# Tuning a minibinder against ribosomal protein uS11

The target is uS11, a protein of the small ribosomal subunit.

Target sequence: MAQERKNTTTSKQLKKVTKAVPKGRIYVTATFNTTMVSVTDDVGNVICWSTAGEAGFSGSRKSTPYAATITVENAVNKARAFGMNTVDVFIKGPGPGRDVTLRVLRAQGIRVSMIADMTPDPHNGTRPRKAKHNK

The starting binder is a 78-residue minibinder with three helices: GSVSEEEAYELMEEFRRLANRQARRMMGPDASEEEIDRFMAFRDAVGEAGGSSDALINMYRFAKRNPEEAREFIALLQ

The site centers on the target's strands, where Tyr27, Met36, Trp49 and Phe90 offer nonpolar surface among small polar side chains. A loop carrying Asn45 and helices carrying Leu14, Lys78 and Phe82 complete it.

All structures and binding outcomes here are computational predictions, and none has been measured. Each candidate is compared with the parent sequence, the best design up to that point. Mutations always refer to the binder.

## Candidate 1

p.Ala19Tyr/p.Arg43Glu is predicted to weaken binding greatly, leaving no reliable pose. In helix 1, Ala19 rests on target Val46. In helix 2, Arg43 lies across target Met36, Trp49 and Thr51, hydrogen bonding to Ser38 and the Val37 backbone. Tyrosine may crowd the first spot, or the shorter, acidic glutamate may suit the second poorly.

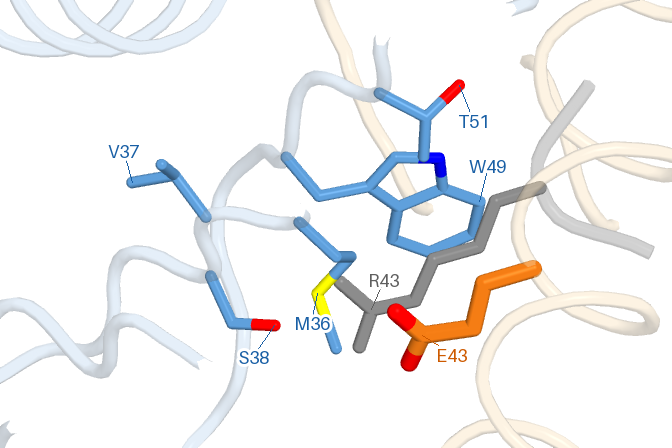
p.Arg43Glu near target Met36, Ser38, Trp49 and Thr51, with the old side chain gray, the new one orange and target residues blue. Each close-up shows one of several predicted models, with close polar atoms joined by dashes; the text follows the consensus of the predictions, so the two can differ.

## Candidate 2

With p.Tyr9Leu/p.Ala55Phe, predicted affinity is much lower, and the binder's placement is uncertain. Parental Tyr9, in helix 1, touches target Thr10. Ala55, in helix 3, sits against target Cys48 and Trp49 and forms a backbone-to-backbone hydrogen bond with Ile47. So close an approach may leave no room for a ring, though either mutation could be responsible.

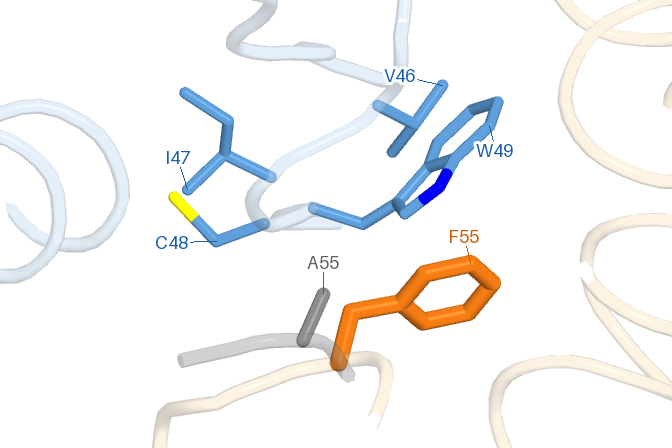
p.Ala55Phe beside target Ile47, Cys48 and Trp49.

## Candidate 3

p.Glu6Asp/p.Ala55Ser is computed to be strongly unfavorable, with no dependable pose. Glu6, in helix 1, has no lasting target contact, so suspicion leans toward position 55, where a hydroxyl might be poorly accommodated against target Trp49. The pairing leaves this unproven.

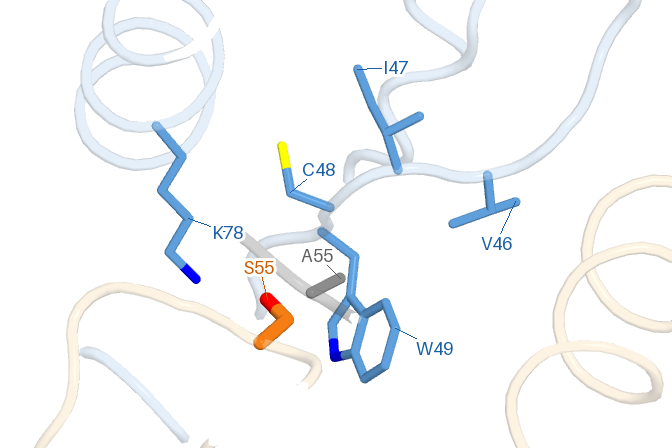
p.Ala55Ser with target Ile47, Cys48 and Trp49.

## Candidate 4

p.Met12Tyr is predicted to weaken binding sharply, and no convincing complex emerges. Met12, in helix 1, only grazes target Leu14. A rigid ring may fit worse than flexible methionine, but that faint contact hardly explains so large an effect.

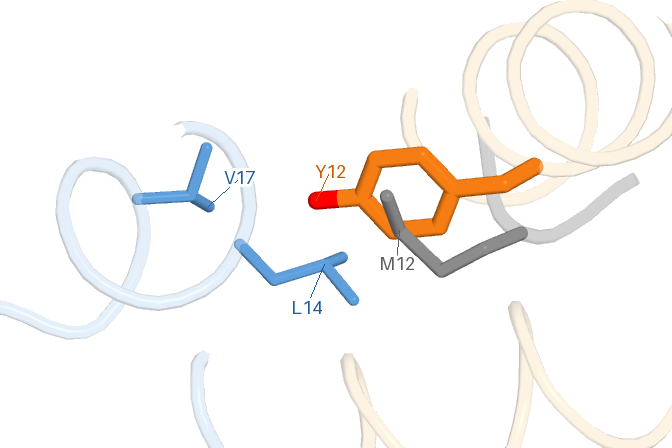
p.Met12Tyr near target Leu14 and Val17.

## Candidate 5

Predicted affinity is far lower for p.Tyr9Gln, which also lacks a trustworthy pose. Glutamine replaces the ring that lies against target Thr10 with a flexible polar chain. This lone mutation suggests that Tyr9 matters, though not why.

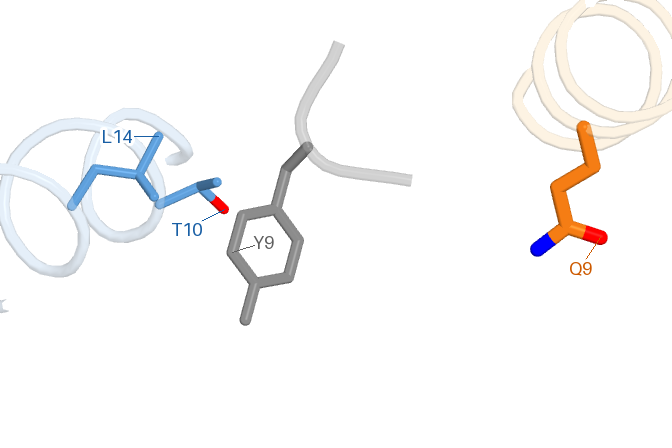
p.Tyr9Gln laid onto the earlier design's pose, near target Thr10 and Leu14.

## Candidate 6

p.Ile36Leu is predicted to strengthen binding. In helix 2, isoleucine touches target Thr29, while leucine keeps that contact and also reaches target Met36. Moving the branch farther from the backbone probably improves the nonpolar fit, even though binder Arg24 now sits near the like-charged target Arg25. This becomes the parent sequence.

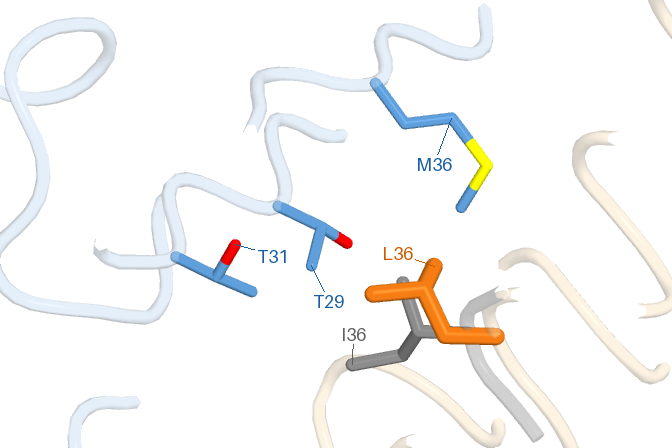
p.Ile36Leu against target Thr29, Thr31 and Met36.

## Candidate 7

p.Ala23Thr is computed to be favorable. Ala23, in helix 1, only skims target Tyr27, Ser38 and Val46, whereas threonine settles against the Tyr27 ring. The slightly larger side chain plausibly fills a gap. Thr23 joins Leu36 in the parent sequence.

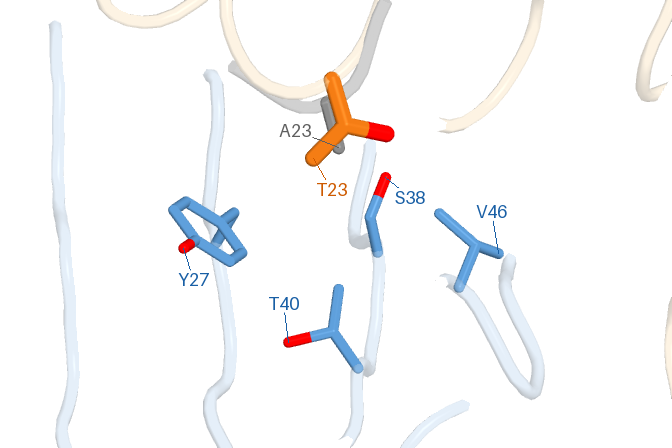
p.Ala23Thr among target Tyr27, Ser38, Thr40 and Val46.

## Candidate 8

p.Ile57Leu leaves predicted affinity essentially unchanged. Ile57, in helix 3, brushes target Leu14 and Thr18, and leucine makes firmer contact with Leu14. Either nonpolar shape seems acceptable here, and the parent sequence keeps isoleucine.

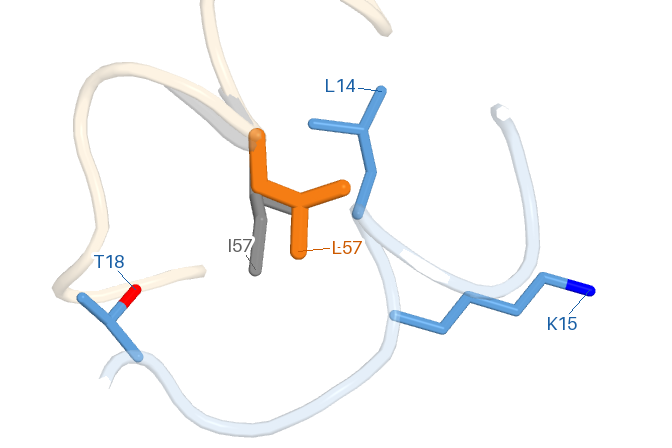
p.Ile57Leu near target Leu14, Lys15 and Thr18.

## Candidate 9

For p.Glu33Tyr/p.Arg43Met, predicted affinity drops steeply. In helix 2, Glu33 is only just in touch with target Asn33, while tyrosine lies on target Gly93 and Pro94. Met43 keeps target Met36 and Trp49 but gives up arginine's Thr51 contact and Ser38 hydrogen bond.

Binder Asp37 gains a hydrogen bond to target Asn33, and binder Asp44 loses target Gly53 and the Glu54 backbone. The helix may have shifted, but this candidate cannot tell us which mutation is responsible.

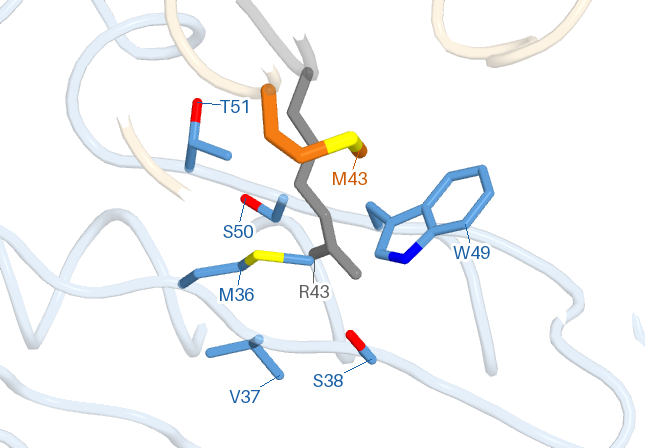
p.Arg43Met near target Met36, Ser38, Trp49 and Thr51.

## Candidate 10

p.Tyr9Leu/p.Ala19Lys is predicted to weaken binding substantially. Tyr9 now rests on target Leu14, and leucine touches that residue plus target Thr9 and Thr10. Where Ala19 grazes target Val46, lysine lies against it and hydrogen bonds to its backbone. Binder Ile57 also gains target Leu14. These added contacts do not explain the decline, a reminder that more contact need not mean a better design.

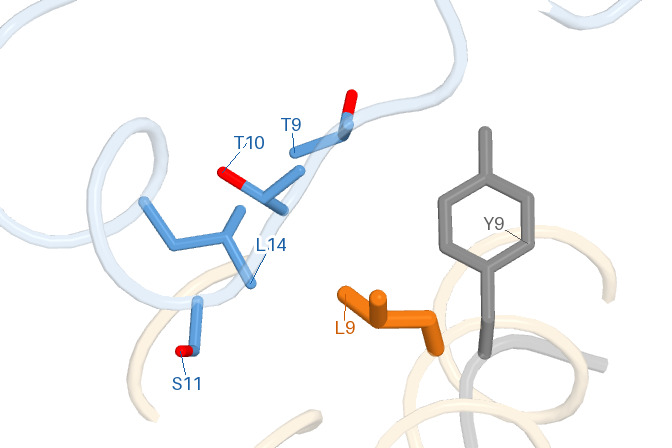
p.Tyr9Leu beside target Thr9, Thr10, Ser11 and Leu14.

## Candidate 11

p.Ala55Asp/p.Met59Tyr is computed to be highly unfavorable. Both helix 3 positions lose their hold on target Trp49. Asp55 also loses the backbone hydrogen bond to target Ile47, only brushing it and Cys48, while Tyr59 finds no stable partner.

Binder Leu36 gains target Thr31 and binder Asp44 forms a salt bridge with target Lys62, apparently without compensating. Charge at 55, bulk at 59 or both may push the helix away.

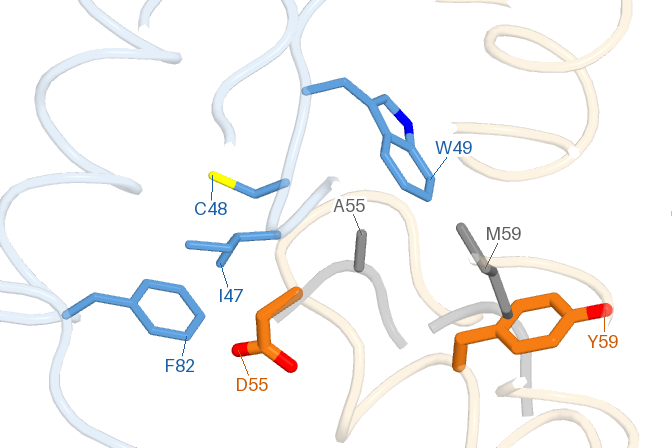
p.Ala55Asp/p.Met59Tyr near target Ile47, Cys48, Trp49 and Phe82.

## Candidate 12

With p.Arg43Met/p.Ser53Asn, predicted affinity is higher. Met43 gives up arginine's hydrogen bond to target Ser38, but retains Met36, Trp49 and Thr51 and adds a backbone hydrogen bond with Trp49. In the loop before helix 3, Asn53 touches target Lys78 as serine does. Binder Asp44 again loses target Gly53 and Glu54.

Methionine plausibly suits this largely nonpolar patch, but neither mutation can take sole credit. Its appearance in candidate 9 shows that the accompanying change matters. Both mutations enter the parent sequence.

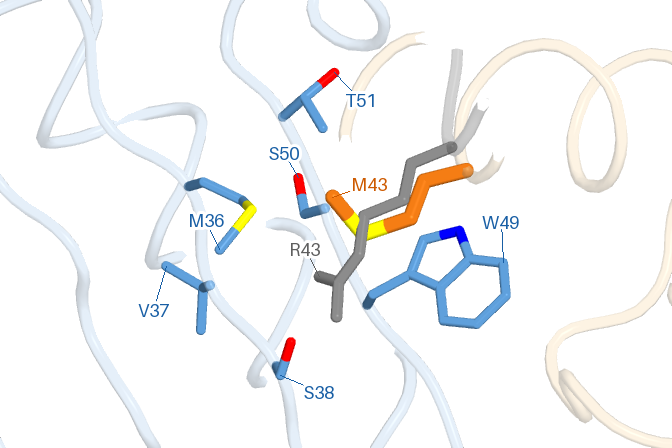
p.Arg43Met with target Met36, Ser38, Trp49 and Thr51.

## Candidate 13

p.Tyr9Ala is predicted to weaken binding markedly. Neither this parent's tyrosine nor the alanine touches the target consistently, so contacts offer no explanation. The ring might instead support the binder's own structure.

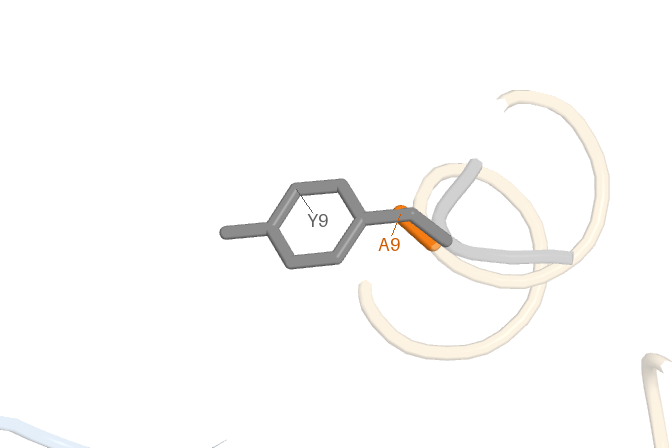
p.Tyr9Ala with the old binder laid onto the new pose, and no target residue close enough to draw.

## Candidate 14

Predicted affinity falls a long way with p.Met27Leu. At this helix 1 position, both side chains touch target Tyr27, Phe90, Lys92 and Met118. Binder Glu6 and Ile57 even gain target Lys6 and Leu14, respectively. The contacts leave the loss unexplained, though unbranched methionine may fit between the target's side chains more comfortably.

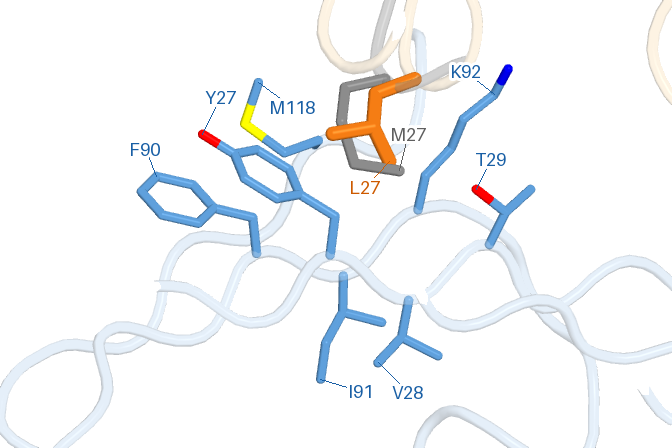
p.Met27Leu among target Tyr27, Phe90, Lys92 and Met118.

## Candidate 15

p.Met12Ile/p.Phe42Met is computed to be very unfavorable. Met12 now lies against target Leu14, which isoleucine scarcely reaches. Phe42, in helix 2, meets target Trp49, while methionine makes no lasting contact. Losing either methionine's reach at 12 or the aromatic face at 42 could account for the result.

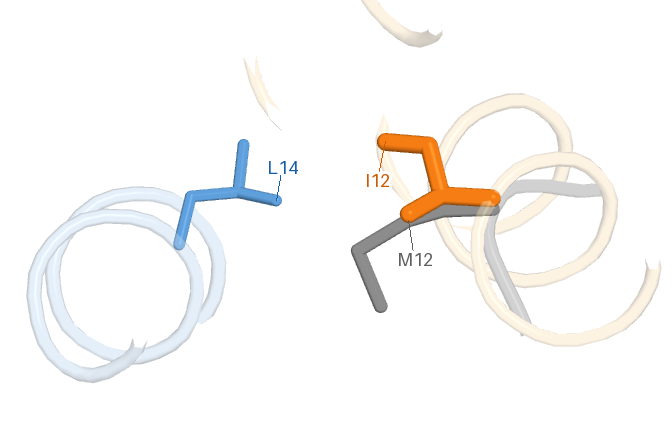
p.Met12Ile next to target Leu14.

## Candidate 16

p.Asn20Asp is predicted to weaken binding severely. Asn20, in helix 1, lies against target Asn45 and hydrogen bonds to it and the Val46 backbone. Aspartate, similar in shape but lacking the amide's hydrogen bond donor, touches only target Gly44.

The disturbance seems to spread. Binder Thr23 loses its contact and hydrogen bond with target Ser38, and binder Phe42 leaves target Trp49, although binder Phe15 picks it up.

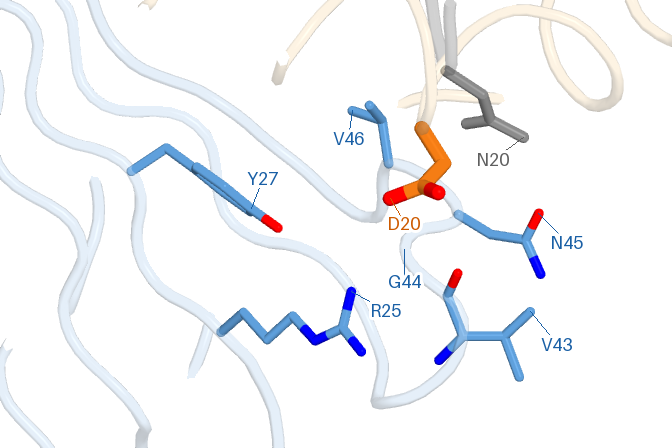
p.Asn20Asp near target Gly44, Asn45 and Val46.

## Candidate 17

Predicted affinity is much lower for the reversion p.Thr23Ala. In this parent, threonine nestles against target Tyr27 and Ser38 and hydrogen bonds to the latter. Alanine holds neither, which agrees with candidate 7 and suggests that both threonine's bulk and its hydroxyl are useful.

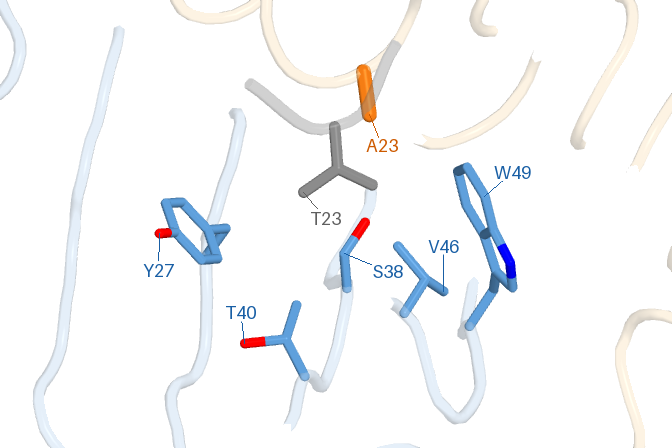
p.Thr23Ala near target Tyr27, Ser38 and Val46.

## Candidate 18

p.Asn20Leu is computed to be strongly unfavorable and yields no credible pose. Leucine is close to asparagine in size, but its side chain cannot hydrogen bond to target Asn45 or Val46, so filling the space appears insufficient.

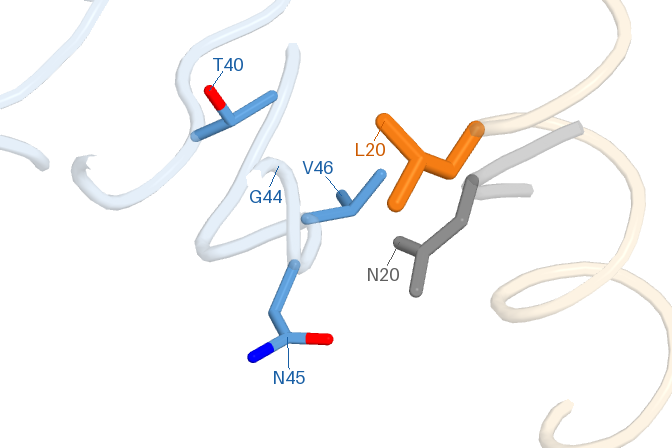
p.Asn20Leu beside target Gly44, Asn45 and Val46.

## Candidate 19

p.Asn20Arg is predicted to weaken binding drastically, with the pose left unresolved. Arginine can donate hydrogen bonds, but it is long and charged. Together with aspartate and leucine, it suggests that the target's Asn45 loop prefers a short, neutral amide.

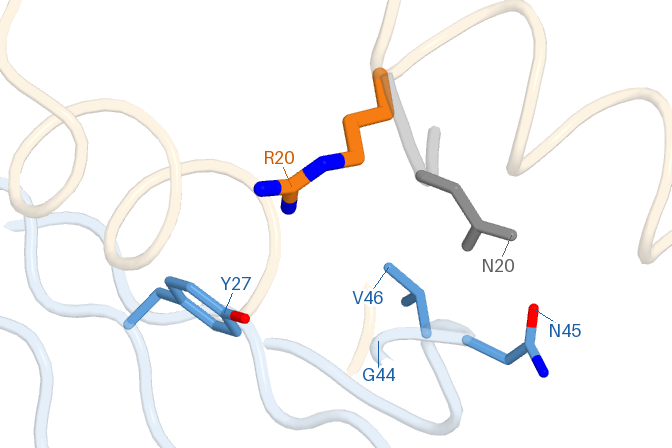
p.Asn20Arg laid onto the earlier design's pose, near target Tyr27, Gly44, Asn45 and Val46.

## The resulting design

The best design is candidate 12, carrying p.Ala23Thr/p.Ile36Leu/p.Arg43Met/p.Ser53Asn relative to the start. Its predicted affinity is far higher than the starting binder's, and its interface is modelled with confidence.

Final sequence: GSVSEEEAYELMEEFRRLANRQTRRMMGPDASEEELDRFMAFMDAVGEAGGSNDALINMYRFAKRNPEEAREFIALLQ

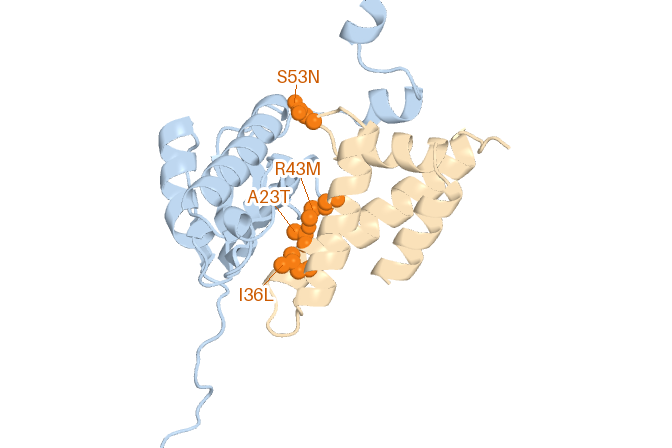
The final complex, with the target pale blue, the binder pale orange and side chains that differ from the start as orange spheres.

## What uS11 wants from a binder

The predictions favor close nonpolar coverage of the target's strands. Binder Phe42, Met43, Val46, Ala55 and Met59 surround target Trp49, while binder Met26, Leu36, Phe39, Met40 and Met43 cover target Met36. Leucine is preferred to isoleucine at binder position 36, and methionine to leucine at 27, facing target Tyr27 and Phe90. Met43 is favored in combination with Asn53.

They also favor compact polar groups in specific places: binder Asn20 at target Asn45 and Val46, and binder Thr23 at target Tyr27 and Ser38. Backbone hydrogen bonds tie binder Met26 and Gly28 to target Lys92, and binder Ala55 to target Ile47. Keeping alanine at 55 looks prudent, although its replacements all come with a second mutation.

The predictions argue against charge or a purely nonpolar side chain at binder position 20, shrinking Thr23, and replacing Tyr9 or Met12, however peripheral those two appear.